Nanobody mutants against the HTH-type transcriptional regulator YodB

The target was YodB from Comamonadaceae, possibly a single domain of it: MDRTAENPAAPAGIDTPVPKHASECPVEEWLAFLGHRWNALILWHLQTGPKRHGELVGCLAGITPKVLTERLDGLEQRGLVSRELLASFPRGVLYTLSARGRSLVLVLDQLEVWAKTGVAHERTN

The starting nanobody, numbered sequentially along its chain, was: QLQLVESGGGLVQAGGSMRLSCAASRNIENYLVGWHRQAPGKQRELVAKILLRTIVYADSVKGRFTISRDNTKNTVYLQMNSLKVEDTAVYYCAALDVLEFEWYWGQGTQVTVSS

The two are predicted to dock like this:
Amino acid sequence: MDRTAENPAAPAGIDTPVPKHASECPVEEWLAFLGHRWNALILWHLQTGPKRHGELVGCLAGITPKVLTERLDGLEQRGLVSRELLASFPRGVLYTLSARGRSLVLVLDQLEVWAKTGVAHERTN
Amino acid sequence: QLQLVESGGGLVQAGGSMRLSCAASRNIENYLVGWHRQAPGKQRELVAKILLRTIVYADSVKGRFTISRDNTKNTVYLQMNSLKVEDTAVYYCAALDVLEFEWYWGQGTQVTVSS
């Protein structure tokens, strides 16, 4: 919230909401969560299709299986990823983006475009 | 307001090919552009996208589909080869405006693959 909080006391105005506590700012909480290593990358890799746990370990250089499990649990608790138990061979669990997870990937694409093009667009062409 | 208009959909036999086009109402050279699809009873899912110089494909279409664009015509293409019945869906063109940071979507074009 750095760019909305220049003044510790909120400006008087009906069109300028100011959260008083961190728990009242969902953007701050989401940025803290997505800022943990791997969370955004897991979502990015799941956008191409469902994946098994081992496939995700293979996509994410340096992640341990334990850390991946912890990240997937957090993503599922937030409604971004779901698990599908495979009844047919080969058995196991597939991880998929939920509808909310797919929507968040679109937001992450907006952020990526903004980050890659921000300075370039302040110059004439 | 950016307008996107899809064309090229229709009926095709399995194993066949089809090319979808998406005409944009203005230059989209620096936009993220892509194709999504929605099959009956399923959620809309990514097919392919171009983010600046990076191309991403859904696992189910890699090696069969090719996304491209012609910036002189403000047009995005999806070449679909080796089509399968499972590719049957409404296909939507999507573009992300780098200045306003908003997604724009076309109305969709039906692709039906018969066995």

Every structure and every verdict on binding came from a computed model of the interface, not from measurement.

1. The first mutant combined N30D in CDR1 with L96V in CDR3. Asn30 had no steady partner, while Leu96 lay against the target's helical residues Asp109, Gln110 and Val113. Predicted affinity decreased, and the starting nanobody remained the reference. In a shifted pose, Asp30 only grazed target His121 and Val96 target Leu106, and contacts elsewhere were reshuffled. Valine may have been too short to reach the helix, though either mutation could have contributed.

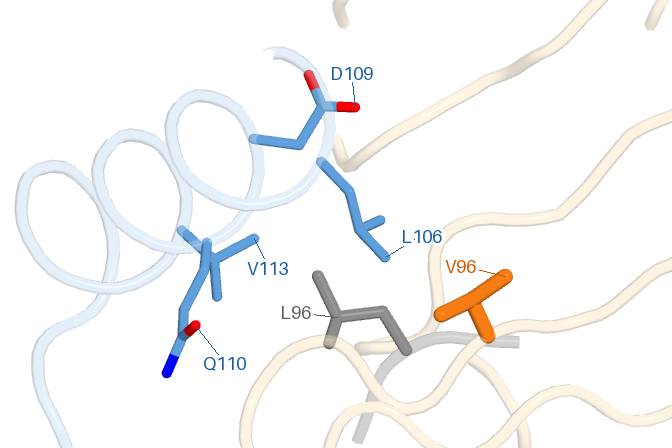
L96V is shown with the old side chain in gray, the new one in orange, and target Leu106, Asp109, Gln110 and Val113 in blue. Only one of the repeated predictions is pictured each time, with dashes for its possible hydrogen bonds; only those that persist from model to model count as bonds in the text.

2. L32Y in CDR1 and L51F in CDR2 replaced two leucines with aromatics. Leu32 had touched target Asp109 and Val113, and Leu51 target Glu112 and Val113. By the model, this mutant was more likely to bind, and it became the reference. Tyr32 kept only Val113, Phe51 brushed Glu112, and the nanobody's Phe101 picked up Val113. These contacts did not clearly explain the gain.

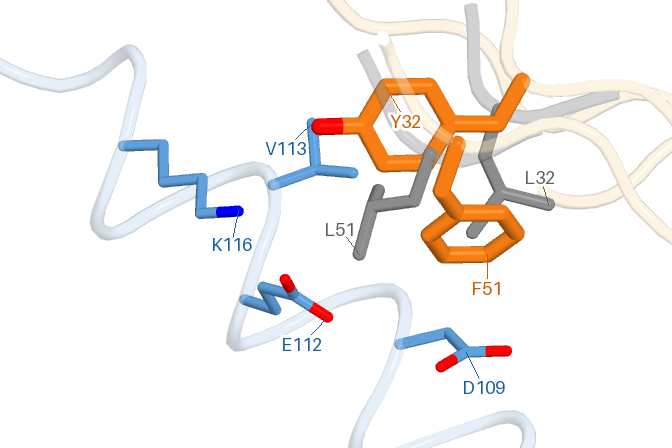
L32Y and L51F are shown with target Asp109, Glu112, Val113 and Lys116.

3. L96K put a lysine where leucine had rested on target Asp109, Gln110 and Val113. Predicted affinity fell sharply, and the mutation was dropped. The nanobody could no longer be placed reliably. Even with an aspartate nearby, burying a charge beside Val113 probably cost more than an ion pair could repay.

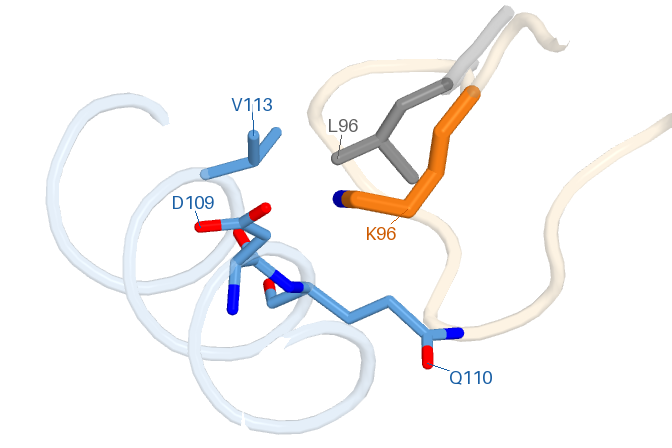
L96K is laid onto the reference pose beside target Asp109, Gln110 and Val113.

4. Y32L restored leucine in CDR1, where the tyrosine had touched target Val113. Predicted affinity increased, and this mutant became the reference. Leu32 again reached both Asp109 and Val113, and the nanobody's Phe51 settled against target Glu112, perhaps because its smaller neighbor left it room. Only L51F now separated the reference from the start, so the net gain belonged to that mutation.

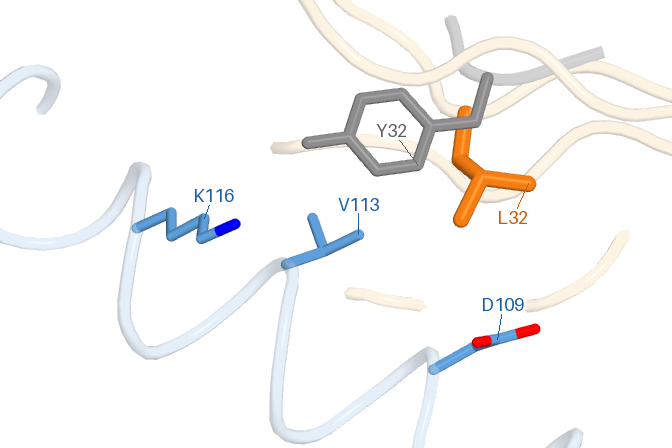
Y32L appears with target Asp109, Val113 and Lys116.

5. F51L was paired with L99I in CDR3. Phe51 had spanned target Glu112, Val113 and Lys116, whereas Leu99 had no lasting contact. The model rated this mutant less likely to bind, and the reference stood. Leu51 held Glu112 and Val113 but lost Lys116, and Ile99 stayed unengaged. A ring probably covered the aliphatic stems of the glutamate and lysine better than leucine could.

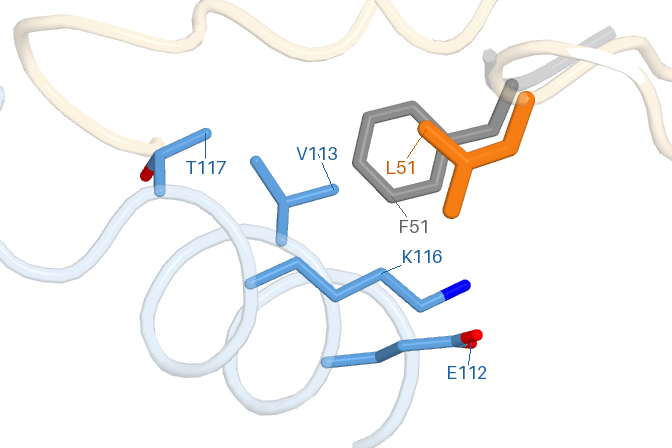
F51L is drawn beside target Glu112, Val113, Lys116 and Thr117.

6. L32I and F51Y changed the leucine lying on target Asp109 and Val113 and the ring lying on Glu112, Val113 and Lys116. There was a large decrease in predicted affinity, and the pair was set aside. Both new residues kept the same partners, so the contacts offered no explanation. Isoleucine's branch near the backbone may have fitted poorly, but this mutant did not separate the two mutations.

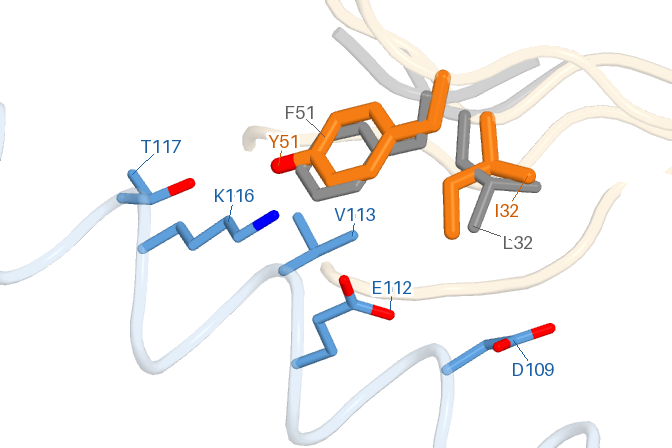
F51Y and L32I are shown with target Asp109, Glu112, Val113, Lys116 and Thr117.

7. D97N and W103F both lay in CDR3. Asp97 had skimmed target Val113, while Trp103 had hydrogen-bonded to the backbone of target Leu106 and pressed against Leu106, Asp109 and Gln110. Binding became far less likely in the model, so neither was kept. Asn97 had no stable contact, and Phe103 touched only Leu106, without the hydrogen bond. The nanobody's Val98 gained target Trp114, but its Phe101 lost Val113 and its Trp105 lost Leu106. Removing the indole's NH and broad face was a plausible cause.

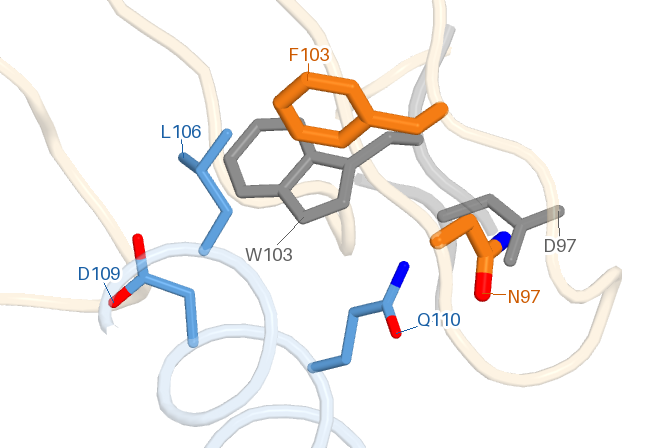
W103F and D97N appear with target Leu106, Asp109 and Gln110.

8. K49L and A58Y came together in CDR2. Lys49 had made a hydrogen bond to target Gln47 and a salt bridge with Asp109, and Ala58 had lightly touched target Thr48. Predicted affinity dropped steeply, leaving the reference in place. No dependable binding mode emerged. Leucine could make neither of the lysine's polar interactions, and the tyrosine may also have crowded the target near Thr48.

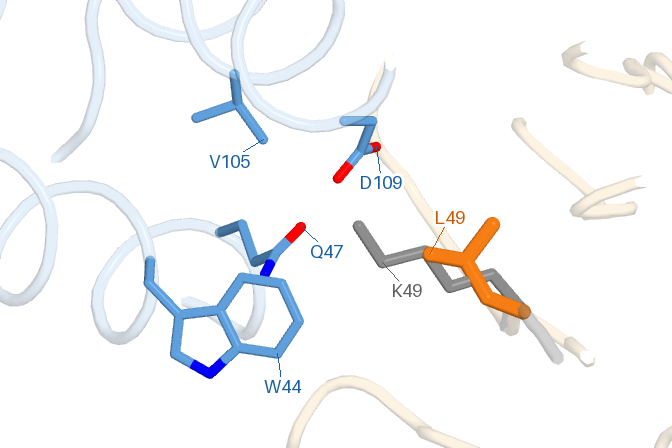
K49L is laid onto the reference pose with target Trp44, Gln47, Val105 and Asp109.

9. L52E placed a glutamate in CDR2, where leucine had just reached target Lys116. Predicted affinity was essentially unchanged, and the reference kept its leucine. Glu52 did form a salt bridge with Lys116. The pair was probably exposed enough that it gained little over interacting with water.

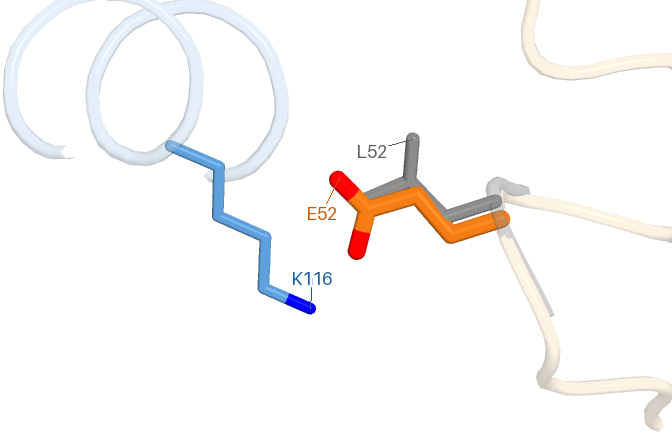
L52E is shown with target Lys116.

10. V56N swapped a CDR2 valine, in glancing contact with target Thr48, for asparagine. The mutant was much less likely to bind, by the model, and was not carried forward. Asn56 lay against target Trp44, while the nanobody's Trp105 lost target Leu106. An amide may have been costly to desolvate against that ring, although the contacts hardly accounted for so large a loss.

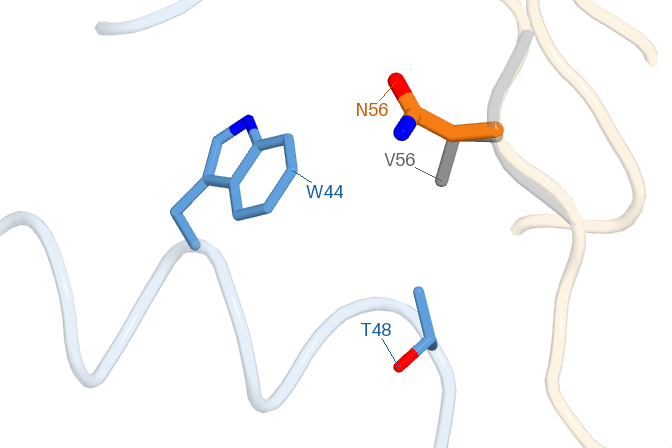
V56N is drawn with target Trp44 and Thr48.

11. F101W enlarged a CDR3 residue whose ring had rested on target Val113 and Trp114 and whose backbone had hydrogen-bonded to Gln110. Predicted affinity decreased greatly, and phenylalanine stayed. The model found no convincing placement for the mutant, suggesting that this stretch of helix could not accommodate the larger indole.

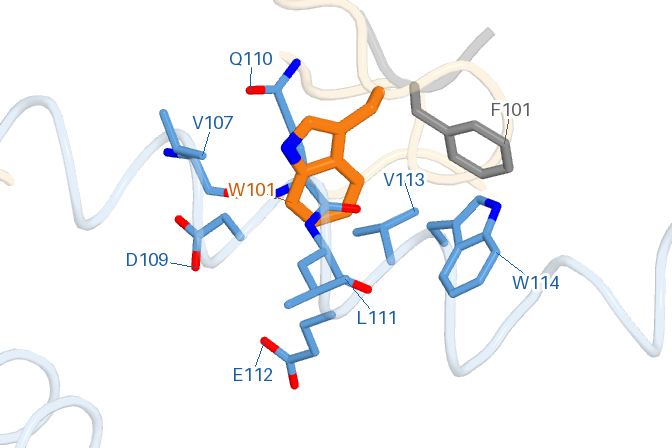
F101W is laid onto the reference pose among target Val107, Asp109, Gln110, Leu111, Glu112, Val113 and Trp114.

12. F51Y was combined with W103E. Phe51 had covered target Glu112, Val113 and Lys116, and Trp103 had covered Leu106, Asp109 and Gln110 while bonding to the Leu106 backbone. The model judged binding far less likely, and the reference was retained. The pose was too uncertain to assign contacts. Trading a large indole for a carboxylate near target Asp109 seemed the likelier problem, though it was not tested alone.

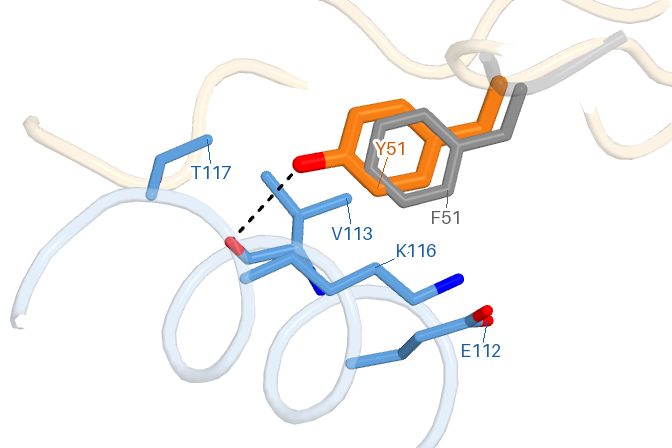
F51Y appears beside target Glu112, Val113, Lys116 and Thr117.

13. F51Y was next combined with L99E. Phe51 had lain across target Glu112, Val113 and Lys116, and Leu99 had no regular partner. Predicted affinity increased, and both mutations passed into the reference. Tyr51 kept all three contacts, Glu99 made no steady ones, and the nanobody's Phe101 now also reached target Thr117. Glutamate may have suited an exposed loop position, but the credit could not be divided. Tyrosine was evidently acceptable here, which cast suspicion on L32I and W103E in mutants 6 and 12.

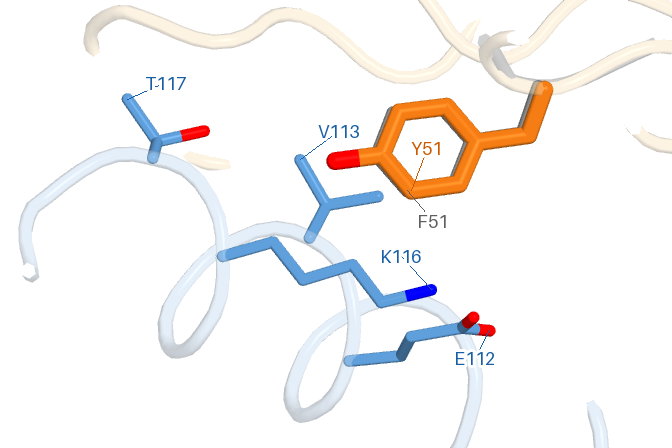
F51Y is shown with target Glu112, Val113, Lys116 and Thr117.

14. Y51E and F101L replaced two rings. Tyr51 had touched target Glu112, Val113 and Lys116, and Phe101 had touched Val113, Trp114 and Thr117 besides its backbone bond to Gln110. This mutant was less likely to bind, by the model, and was set aside. Glu51 sat near the target's Asp109 and Glu112, where repulsion probably hurt, while Leu101 kept everything but Thr117. Target Val113 also lost the nanobody's Leu32 and gained its Val98.

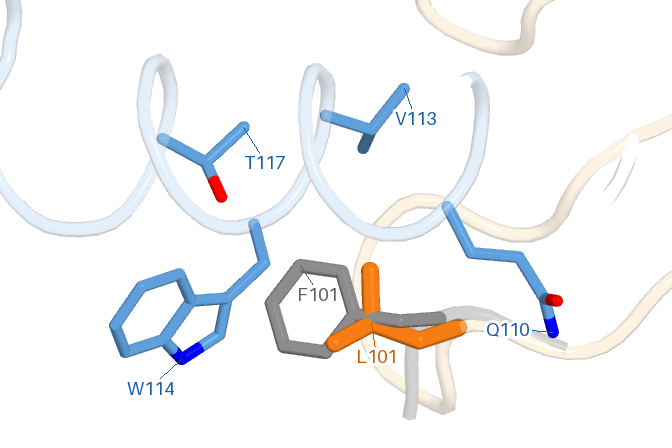
F101L is drawn with target Gln110, Val113, Trp114 and Thr117.

15. V98T and W103E made CDR3 more polar. Val98 had grazed target Val113 and Thr117, and Trp103 had engaged Leu106, Asp109 and Gln110. A large fall in predicted affinity followed, and the reference held. The model could not settle on a pose. Loss of the tryptophan again offered a likely reason, with the threonine's share unknown.

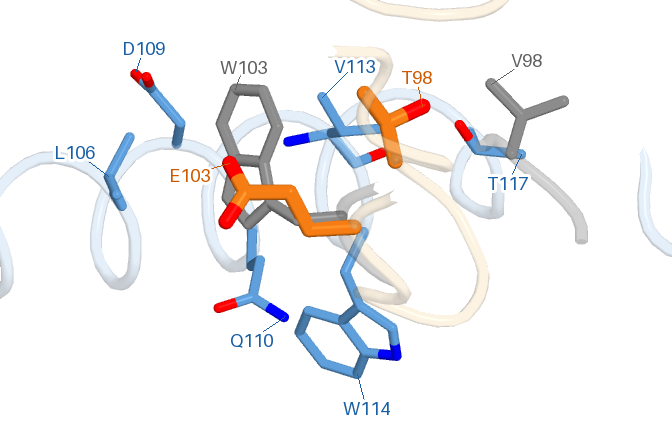
W103E and V98T are laid onto the reference pose with target Leu106, Asp109, Gln110, Val113, Trp114 and Thr117.

16. Y51L and F101A put aliphatic residues in place of the tyrosine on target Glu112, Val113 and Lys116 and the phenylalanine on Val113, Trp114 and Thr117. Predicted affinity decreased sharply, so neither was adopted. Leu51 touched only Glu112, and Ala101 kept just the backbone hydrogen bond to target Gln110. The nanobody's Leu52 gained Lys116, and its Trp105 lost target Leu106. Too much nonpolar cover had probably been stripped from the helix.

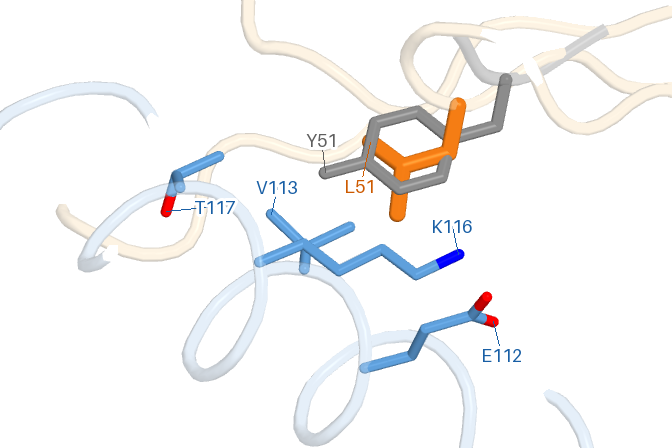
Y51L appears with target Glu112, Val113, Lys116 and Thr117.

17. L32G accompanied W103E. Leu32 had leaned on target Asp109 and Val113, and Trp103 on Leu106, Asp109 and Gln110. By the model, the mutant was far less likely to bind, and it was discarded. The nanobody took a different pose, with Gly32 just meeting target Leu106 and Glu103 forming a salt bridge with target Arg102. That ion pair apparently could not replace two hydrophobic side chains.

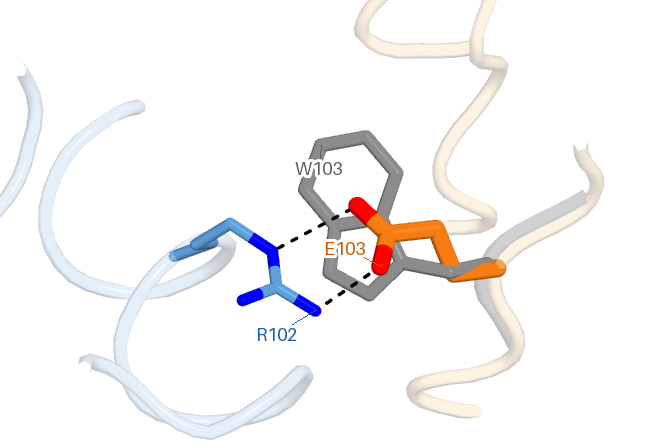
W103E is shown with target Arg102, with the reference nanobody laid onto the mutant's pose.

18. K49Y and F101S altered the lysine that linked target Gln47 and Asp109 and the ring that covered target Val113, Trp114 and Thr117. Predicted affinity fell a long way, and the reference was unchanged. No trustworthy pose was obtained. Tyrosine lacked the charge for the salt bridge and serine offered little nonpolar surface, so either could have been responsible.

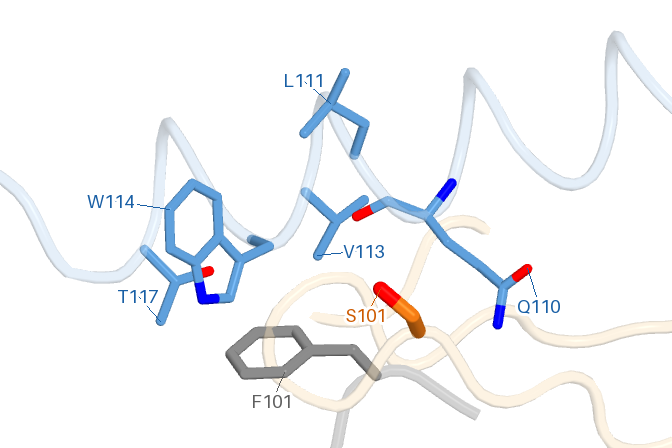
F101S is laid onto the reference pose beside target Gln110, Leu111, Val113, Trp114 and Thr117.

Mutant 13 ranked highest overall, differing from the start by L51Y and L99E, with a confidently modelled interface and much higher predicted affinity: QLQLVESGGGLVQAGGSMRLSCAASRNIENYLVGWHRQAPGKQRELVAKIYLRTIVYADSVKGRFTISRDNTKNTVYLQMNSLKVEDTAVYYCAALDVEEFEWYWGQGTQVTVSS

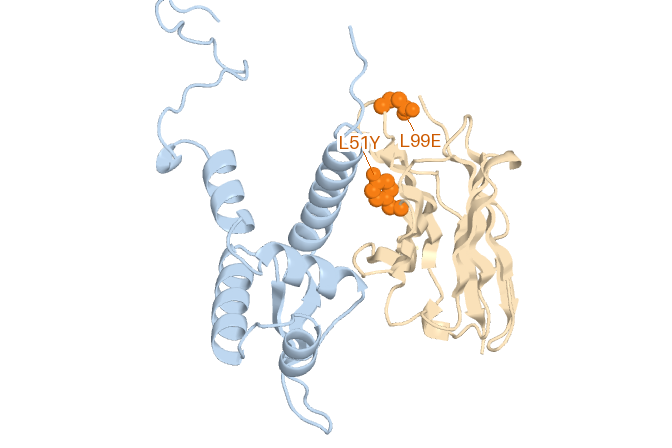
The final complex is shown with the target in pale blue, the nanobody in pale orange, and the L51Y and L99E side chains as orange spheres.

The predictions favored a binder that covered the target's helical surface from Leu106 to Thr117 with closely fitted hydrophobic side chains. The nanobody's Leu32, Tyr51, Leu96 and Phe101 converged on target Val113. Leucine was preferred at 32 and 96, a phenylalanine or tyrosine ring reaching target Lys116 at 51, and phenylalanine at 101. Tryptophan at 103 supplied both a broad face and a hydrogen bond to the backbone of target Leu106, which framework Trp105 also touched.

The favored polar arrangement kept the nanobody's Lys49 between target Gln47 and Asp109. Framework Asp59 hydrogen-bonded to target Thr48 and paired with target Lys51, while framework Gln43 and Leu46 met target Ala99 and Gln47, though these three were never varied. At the margins, the model preferred valine to asparagine at 56 and accepted glutamate at 52 and 99.

The predictions went against mutants that put a charge at 51, 96 or 103, replaced Lys49, or enlarged or shrank Phe101, although many of those mutations were seen only in pairs. Neither mutant with a new salt bridge ranked higher, and the model favored preserving the snug fit around target Val113.